# A nanobody against a DUF3237 protein

The starting design is a 124-residue nanobody that lies along a helix of its target, a DUF3237 domain-containing protein from Pseudomonadota, with CDR3 reaching onto the neighbouring strands. Every structure and every effect on binding here comes from computational prediction, not measurement.

Target sequence: MTCPDNARPTLIKRLDIEVDIAPALTLGEVAEGTRMNYPITGGRFTLFCPSTEQINGTVMPGGYDYFLEMADATGRLDAVYSLMTDAGELINIRNQGWLTLTAEGQLQVKAGIWPVARKDYLCRCSPVLQAARGRLNWLNTAVLIGEVDYPSDSKVMIRCYALA

Starting nanobody: QVQLQESGGGLEQAGDSLRLSCAASGLTVSNYDMGWFRQAPGKEREFVAYIFSEDGITYYTNSVKGRFTISRDNAKNTVYLQMNSLKPEDTAVYYCAREDEDNKALFAGPSFYWGQGTQVTVSS

Modelled complex:
Amino acid sequence: MTCPDNARPTLIKRLDIEVDIAPALTLGEVAEGTRMNYPITGGRFTLFCPSTEQINGTVMPGGYDYFLEMADATGRLDAVYSLMTDAGELINIRNQGWLTLTAEGQLQVKAGIWPVARKDYLCRCSPVLQAARGRLNWLNTAVLIGEVDYPSDSKVMIRCYALA
Amino acid sequence: QVQLQESGGGLEQAGDSLRLSCAASGLTVSNYDMGWFRQAPGKEREFVAYIFSEDGITYYTNSVKGRFTISRDNAKNTVYLQMNSLKPEDTAVYYCAREDEDNKALFAGPSFYWGQGTQVTVSS
Repeated sequence: MTCPDNARPTLIKRLDIEVDIAPALTLGEVAEGTRMNYPITGGRFTLFCPSTEQINGTVMPGGYDYFLEMADATGRLDAVYSLMTDAGELINIRNQGWLTLTAEGQLQVKAGIWPVARKDYLCRCSPVLQAARGRLNWLNTAVLIGEVDYPSDSKVMIRCYALA
Repeated sequence: QVQLQESGGGLEQAGDSLRLSCAASGLTVSNYDMGWFRQAPGKEREFVAYIFSEDGITYYTNSVKGRFTISRDNAKNTVYLQMNSLKPEDTAVYYCAREDEDNKALFAGPSFYWGQGTQVTVSS
């Protein structure tokens, strides 16, 4: 294997998703913490293809983020859902990640305030996508990482980059 | 029956000082994490100051650090918010909060017991 001494991984913008969610369906306490399933009800996405083409589409309703709040208040995202391109191509996505909060952020959420200020949370994810052979086949071997933001209690914004 | 009653609010000028009190009944304040939140017109309730029962460590939101001090008086079973160098943006209803010991997850819903609130108005 040859790796230049000064090589760092290159991140290339590949995917933006705006996900609409509904209030959680709380399962309750399990061995790992408290399970809360957030229904995914819609949204939009844009793919930034290696060909430089941009492909737009919708977030399909019916999936869930099977969110786990651990005993130390660490959040584990585990969203399973599908995307549909405007051309009718289906893409499956499983997006796992971590949400952490500052002490002030935790006190705000404890008071019923969410989203909290950007300075009071950090959320990063690693989505895995699956697409059929064809123009989207590159998704099947993309190594993605993403930044997650919460503009409201019903919308999640995810910006993803591929490892080149 | 547990109750939290805030008092000490009023109309102040910028630069003035004011002390809010939160008197508790049906509980011993030193046994609980206690805090102050505020809600300005048209805005969400926001964190102001907090004091932990176990070690007495305090936290403040950045906009009040150095100006506001949370404290408690165990003999009077009361939590205080000393507000110095008041600014017009401090205008809000101030709420005393007590932790809920029901071991409720943060995202499973709100977990503070609240007082009724006391109005603080700061004119320029």

Numbering is sequential along each chain and follows no antibody scheme. The nanobody's framework residues F37, F47, T61 and W114, with Y50 and Y59 of CDR2, meet the target helix running from A103 to A111. In CDR3, L106, S111 and F112 gather around target K110, while F107 sits among target M36, F67, L99, L101, V109 and W114.

Each step changes the nanobody and is compared with the template, the best design so far.

## The CDR2 and CDR3 loops

Do I to T at position 57 and N to S at position 103 improve recognition of the target? Yes, predicted recognition improves, and the pair becomes part of the template. Neither position, in CDR2 and CDR3 respectively, holds a steady contact before or after. Nanobody E99 comes to rest against target K110, but the contacts do not show which change helps or why.

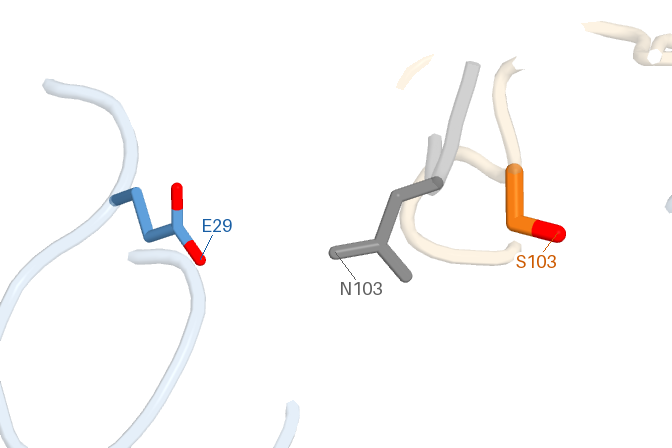
N to S at position 103 near target E29, with the old side chain gray, the new one orange and target residues blue, as in all close-ups. Only one of the repeated predictions is pictured each time, with dashes for its possible hydrogen bonds; the description keeps to bonds found in a majority of the models.

Would S to G at position 111 make the nanobody bind better or worse? Better, by prediction, so the glycine is carried forward. This CDR3 position keeps its backbone hydrogen bond to the backbone of target K110. Nanobody L106 trades target A73 for V109, and nanobody E99 loses its packing and salt bridge with K110. Glycine's flexibility may let the loop settle more comfortably against the helix.

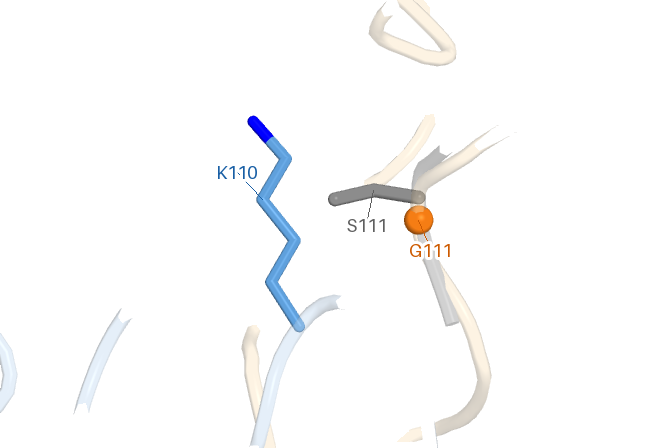
S to G at position 111, with target K110.

Is the version with A to G at position 108 and G to R at position 111 a better binder? No, it is expected to be poorer. Position 108 only grazes target M36 either way. The arginine keeps the backbone bond and lies against target K110, bringing two positive charges close together. Nanobody E99 regains its salt bridge, while L106 stops packing against target E69. Repulsion is a plausible cost, though the second glycine could also loosen CDR3.

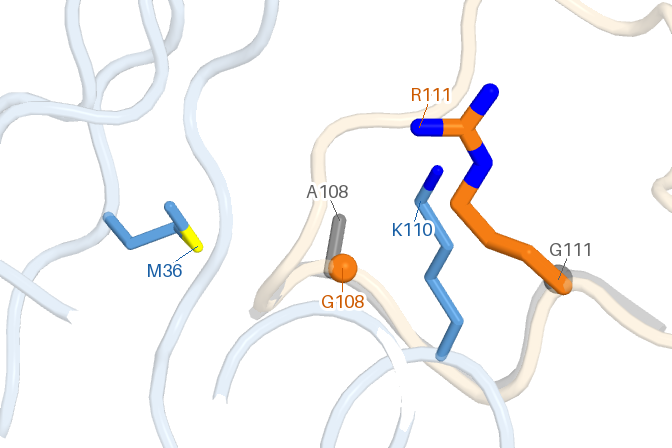
G to R at position 111 and A to G at position 108, with target M36 and K110.

Do Y to K at position 59 and L to M at position 106 make the nanobody stickier? No, it is modelled as less sticky. The CDR2 tyrosine covers target A103 and E104, whereas lysine finds no lasting partner, even with that glutamate available. Methionine retains the leucine's contacts with target E69, Q106, V109 and K110 and adds A73. The lost cover at 59 seems the likelier cause, but the changes are not tested apart.

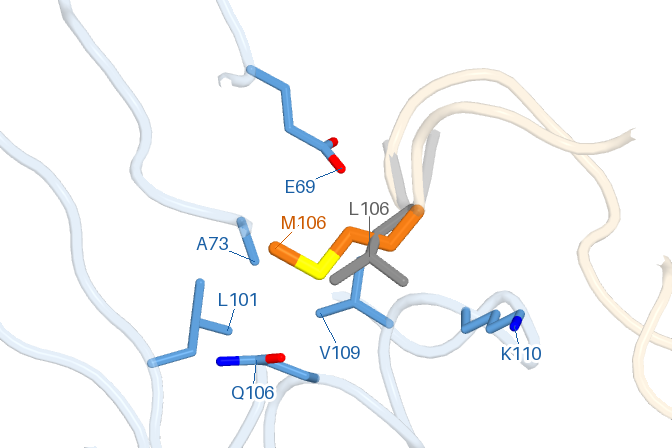
L to M at position 106, with target E69, A73, Q106, V109 and K110.

## The hydrophobic side chains of CDR3

Does F to L at position 112 impair binding? Yes, predicted binding is severely impaired. Both side chains touch target K110 and A111, so the list of partners does not explain so large a drop. A flat ring may cover the lysine's hydrocarbon stem and the small alanine more fully than a branched chain can.

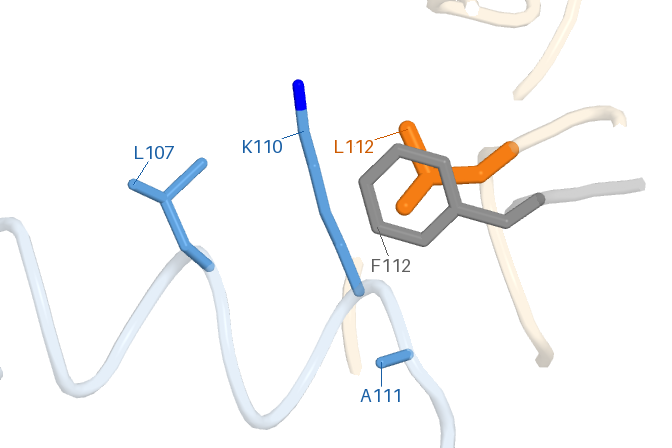
F to L at position 112, with target L107, K110 and A111.

Does F to W at position 107 make the association less stable? Yes, the computed association is less stable. Tryptophan keeps all of phenylalanine's hydrophobic partners and the backbone hydrogen bond to target E69, and it also presses against E69. The larger ring may crowd a pocket that phenylalanine already fills.

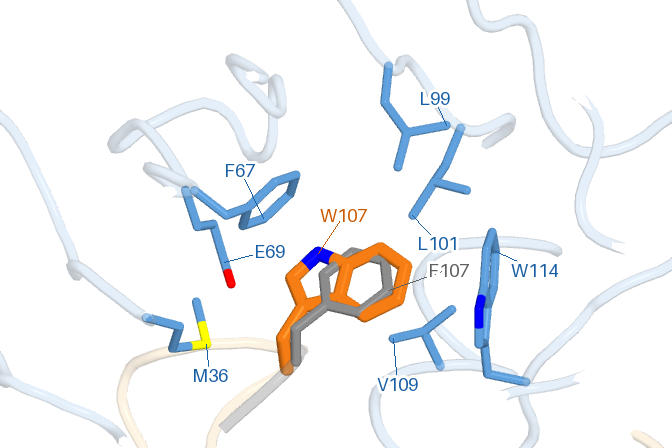
F to W at position 107, with target M36, F67, E69, L99, L101, V109 and W114.

Do L to I at position 106 and F to L at position 107 improve recognition? No, predicted recognition worsens sharply. Isoleucine gains target A73 but gives up Q106 and K110. Leucine still reaches target M36, F67 and V109, but no longer L99, L101 or W114. Nanobody F47 also loses its hydrogen bond to target Q108. Together the changes appear to weaken the hold on both pocket and helix.

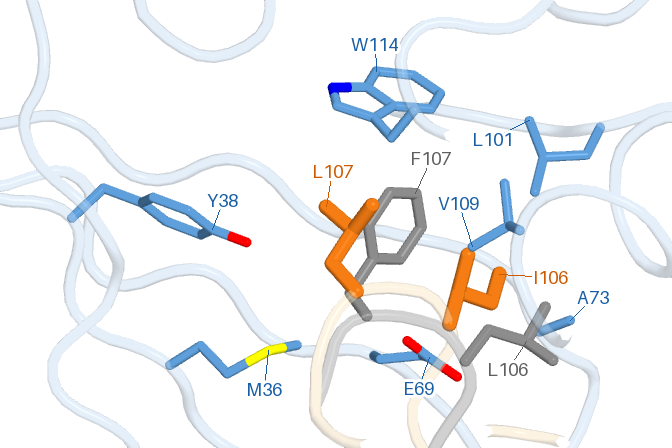
F to L at position 107 and L to I at position 106, with target M36, E69, A73, L101, V109 and W114.

## CDR2 and CDR3 along the helix

Would F to Y at position 52 with Y to L at position 59 bind better or worse than the template? Better, the prediction says, and both changes are kept. Tyrosine 52 brushes target A103 and L107, where phenylalanine had no steady contact. Leucine 59 covers target A103 and E104 as the tyrosine did, suggesting that this spot needs no ring. The salt bridge from nanobody E99 to target K110 also returns. Neither change can be credited alone.

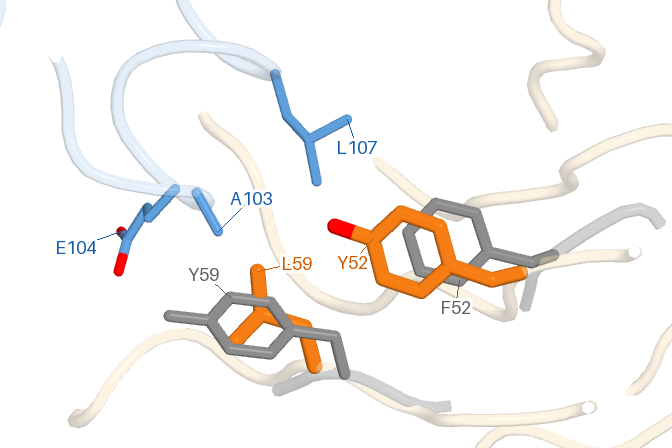
Y to L at position 59 and F to Y at position 52, with target A103, E104 and L107.

Does F to L at position 107, by itself, give a better binder? No, a poorer one is predicted. Leucine keeps the backbone bond to target E69 and touches M36, F67, V109 and W114, but falls short of target L99 and L101. With tryptophan also faring worse, the pocket seems sized for phenylalanine.

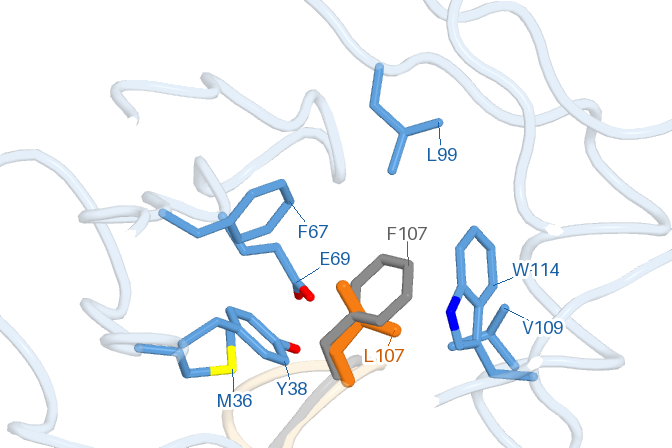
F to L at position 107, with target M36, F67, E69, L99, V109 and W114.

Do Y to I at position 52 and E to G at position 99 make the nanobody stickier? No, it is expected to be less sticky. Isoleucine loses the light touch on target A103 and L107, and glycine, at the start of CDR3, cannot form the salt bridge to target K110. Either loss could matter, although an earlier template improved while shedding that bridge.

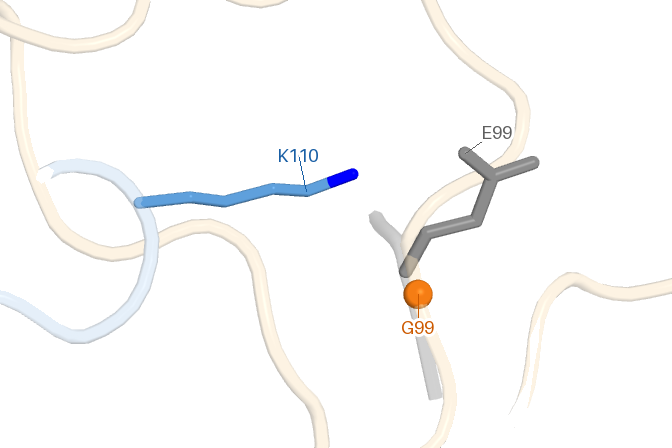
E to G at position 99, with target K110.

Does Y to L at position 52 impair binding? Yes, modelled binding falls steeply. Leucine makes no steady contact, yet the tyrosine only skims target A103 and L107, so contacts hardly account for the size of the effect. The ring may help support the nanobody's own loops.

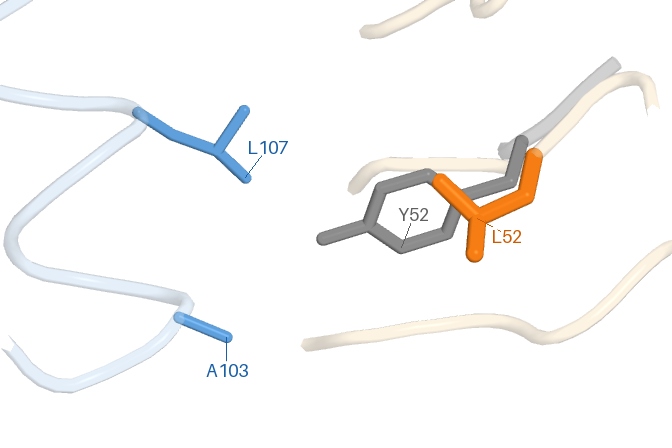
Y to L at position 52, with target A103 and L107.

Do L to Y at position 59 and G to R at position 111 make the association less stable? Yes, predicted stability drops. The restored tyrosine meets the same target A103 and E104, while arginine again sets its positive charge beside target K110. Added packing of nanobody E99 on K110 and nanobody P110 on target G112 does not compensate. Charge repulsion may contribute, as may the loss of leucine 59.

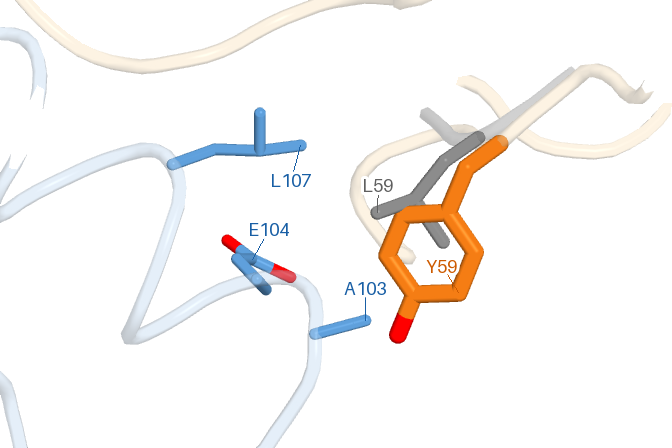
L to Y at position 59, with target A103, E104 and L107.

## Around target K110

Do G to R at position 111 and F to Y at position 112 improve recognition? No, computed recognition is far worse. Arginine leans on target K110, but the backbone bond between them is gone. Tyrosine keeps its contacts with target K110 and A111 and adds a hydrogen bond to the backbone of target L107, while nanobody F47 loses its bond to target Q108. Accommodating the hydroxyl may nudge the loop out of place, though arginine's share is unknown.

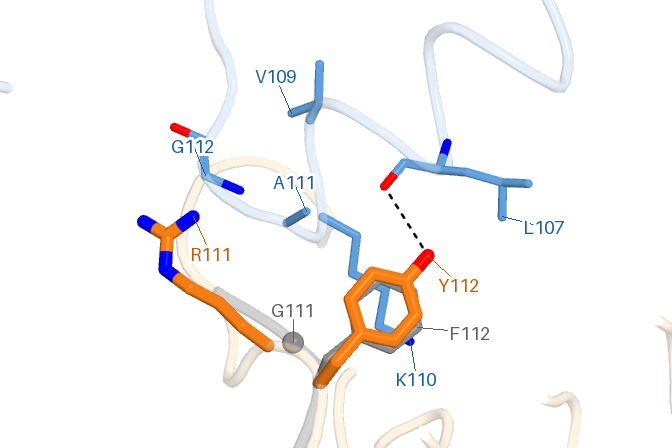
F to Y at position 112 and G to R at position 111, with target L107, K110 and A111.

Would Y to R at position 52 with G to I at position 111 bind better or worse? Much worse, by prediction. Arginine loses the tyrosine's slight hold on the helix. Isoleucine keeps the backbone bond and adds packing against target K110. Nanobody F37 gains target L107, while F47 again loses its bond to target Q108. The missing ring at 52 and a stiff, branched residue at 111 are both possible causes.

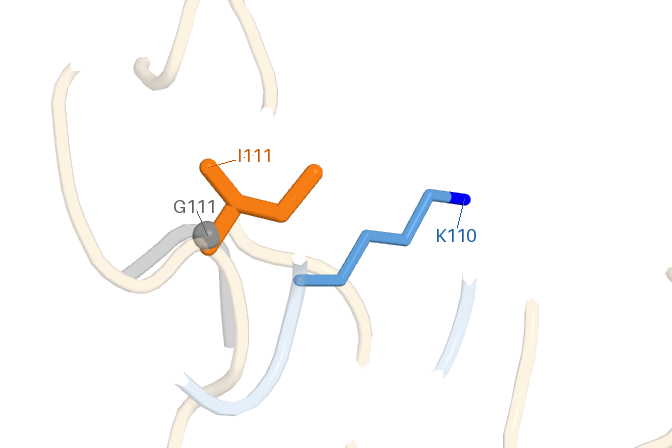
G to I at position 111, with target K110.

Is the version with A to Y at position 108 and G to Y at position 111 a better binder? No, it is predicted to be far poorer. Tyrosine 108 reaches target T26 in place of alanine's faint contact with M36. Tyrosine 111 rests on target K110 with the backbone bond intact, but nanobody L106 no longer packs against target E69. The added bulk may distort CDR3, and since neither ring is charged, repulsion cannot explain every setback involving 111.

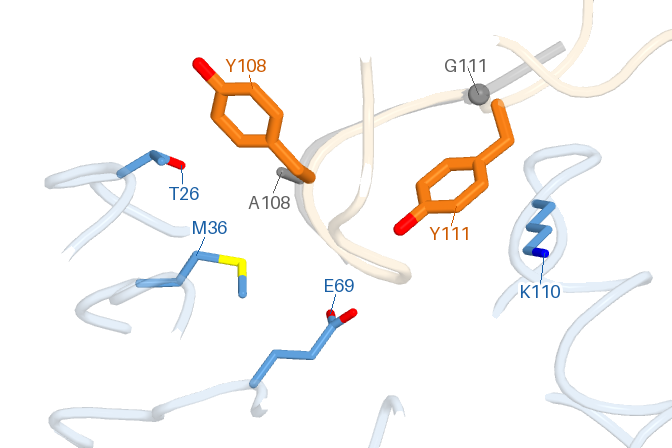
G to Y at position 111 and A to Y at position 108, with target T26, M36, E69 and K110.

Do G to R at position 111 and F to R at position 112 make the nanobody stickier? No, it is modelled as much less sticky, and its pose shifts. Arginine 111 has no steady contact, and arginine 112 swaps the ring's packing on target K110 and A111 for a hydrogen bond to the K110 backbone. Nanobody F47 slides from target E104 and L107 to A111 and I113, F37 leaves A111, and D33 forms a salt bridge with K110. Two positive charges and a lost ring probably disfavor the original seating.

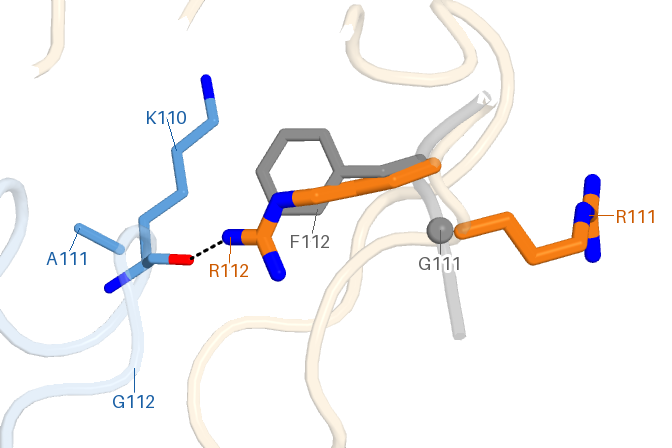
F to R at position 112 and G to R at position 111, with the old binder laid onto the new pose and target K110, A111 and G112.

## What this target wants

The best design carries Y52, T57, L59, S103 and G111. Its modelled interface is confident, and it is predicted to bind far better than the start.

Final nanobody: QVQLQESGGGLEQAGDSLRLSCAASGLTVSNYDMGWFRQAPGKEREFVAYIYSEDGTTLYTNSVKGRFTISRDNAKNTVYLQMNSLKPEDTAVYYCAREDEDSKALFAGPGFYWGQGTQVTVSS

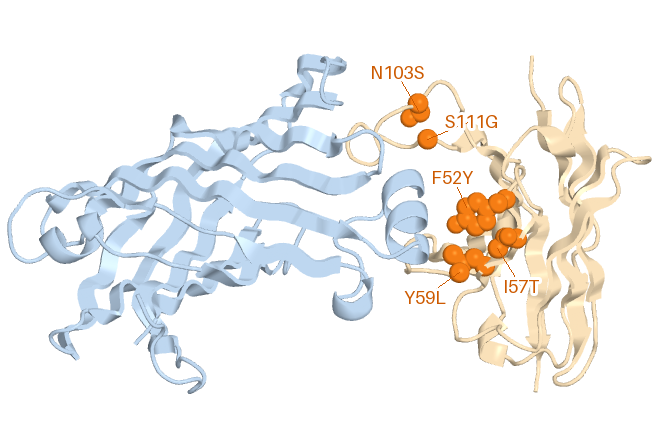
The whole final complex, with the target pale blue, the nanobody pale orange and the side chains that differ from the start as orange spheres.

The predictions favor phenylalanine at two CDR3 positions: 107, in the hydrophobic pocket, and 112, over target K110 and A111. Between them they favor glycine at 111, whose backbone bonds to target K110. Nanobody L106 and E99 also engage that lysine, though neither is tested alone. In CDR2, the favored arrangement is tyrosine at 52 with leucine at 59 covering target A103 and E104. Nanobody F37, F47, Y50, T61 and W114 line the helix and are never varied.

The predictions disfavor leucine at 52, 107 or 112 and tryptophan at 107. They also disfavor every variant with a bulky or positive residue at 111, although each includes a second change. Extra contacts alone are a poor guide here, since several designs gain them and are still predicted to bind less well.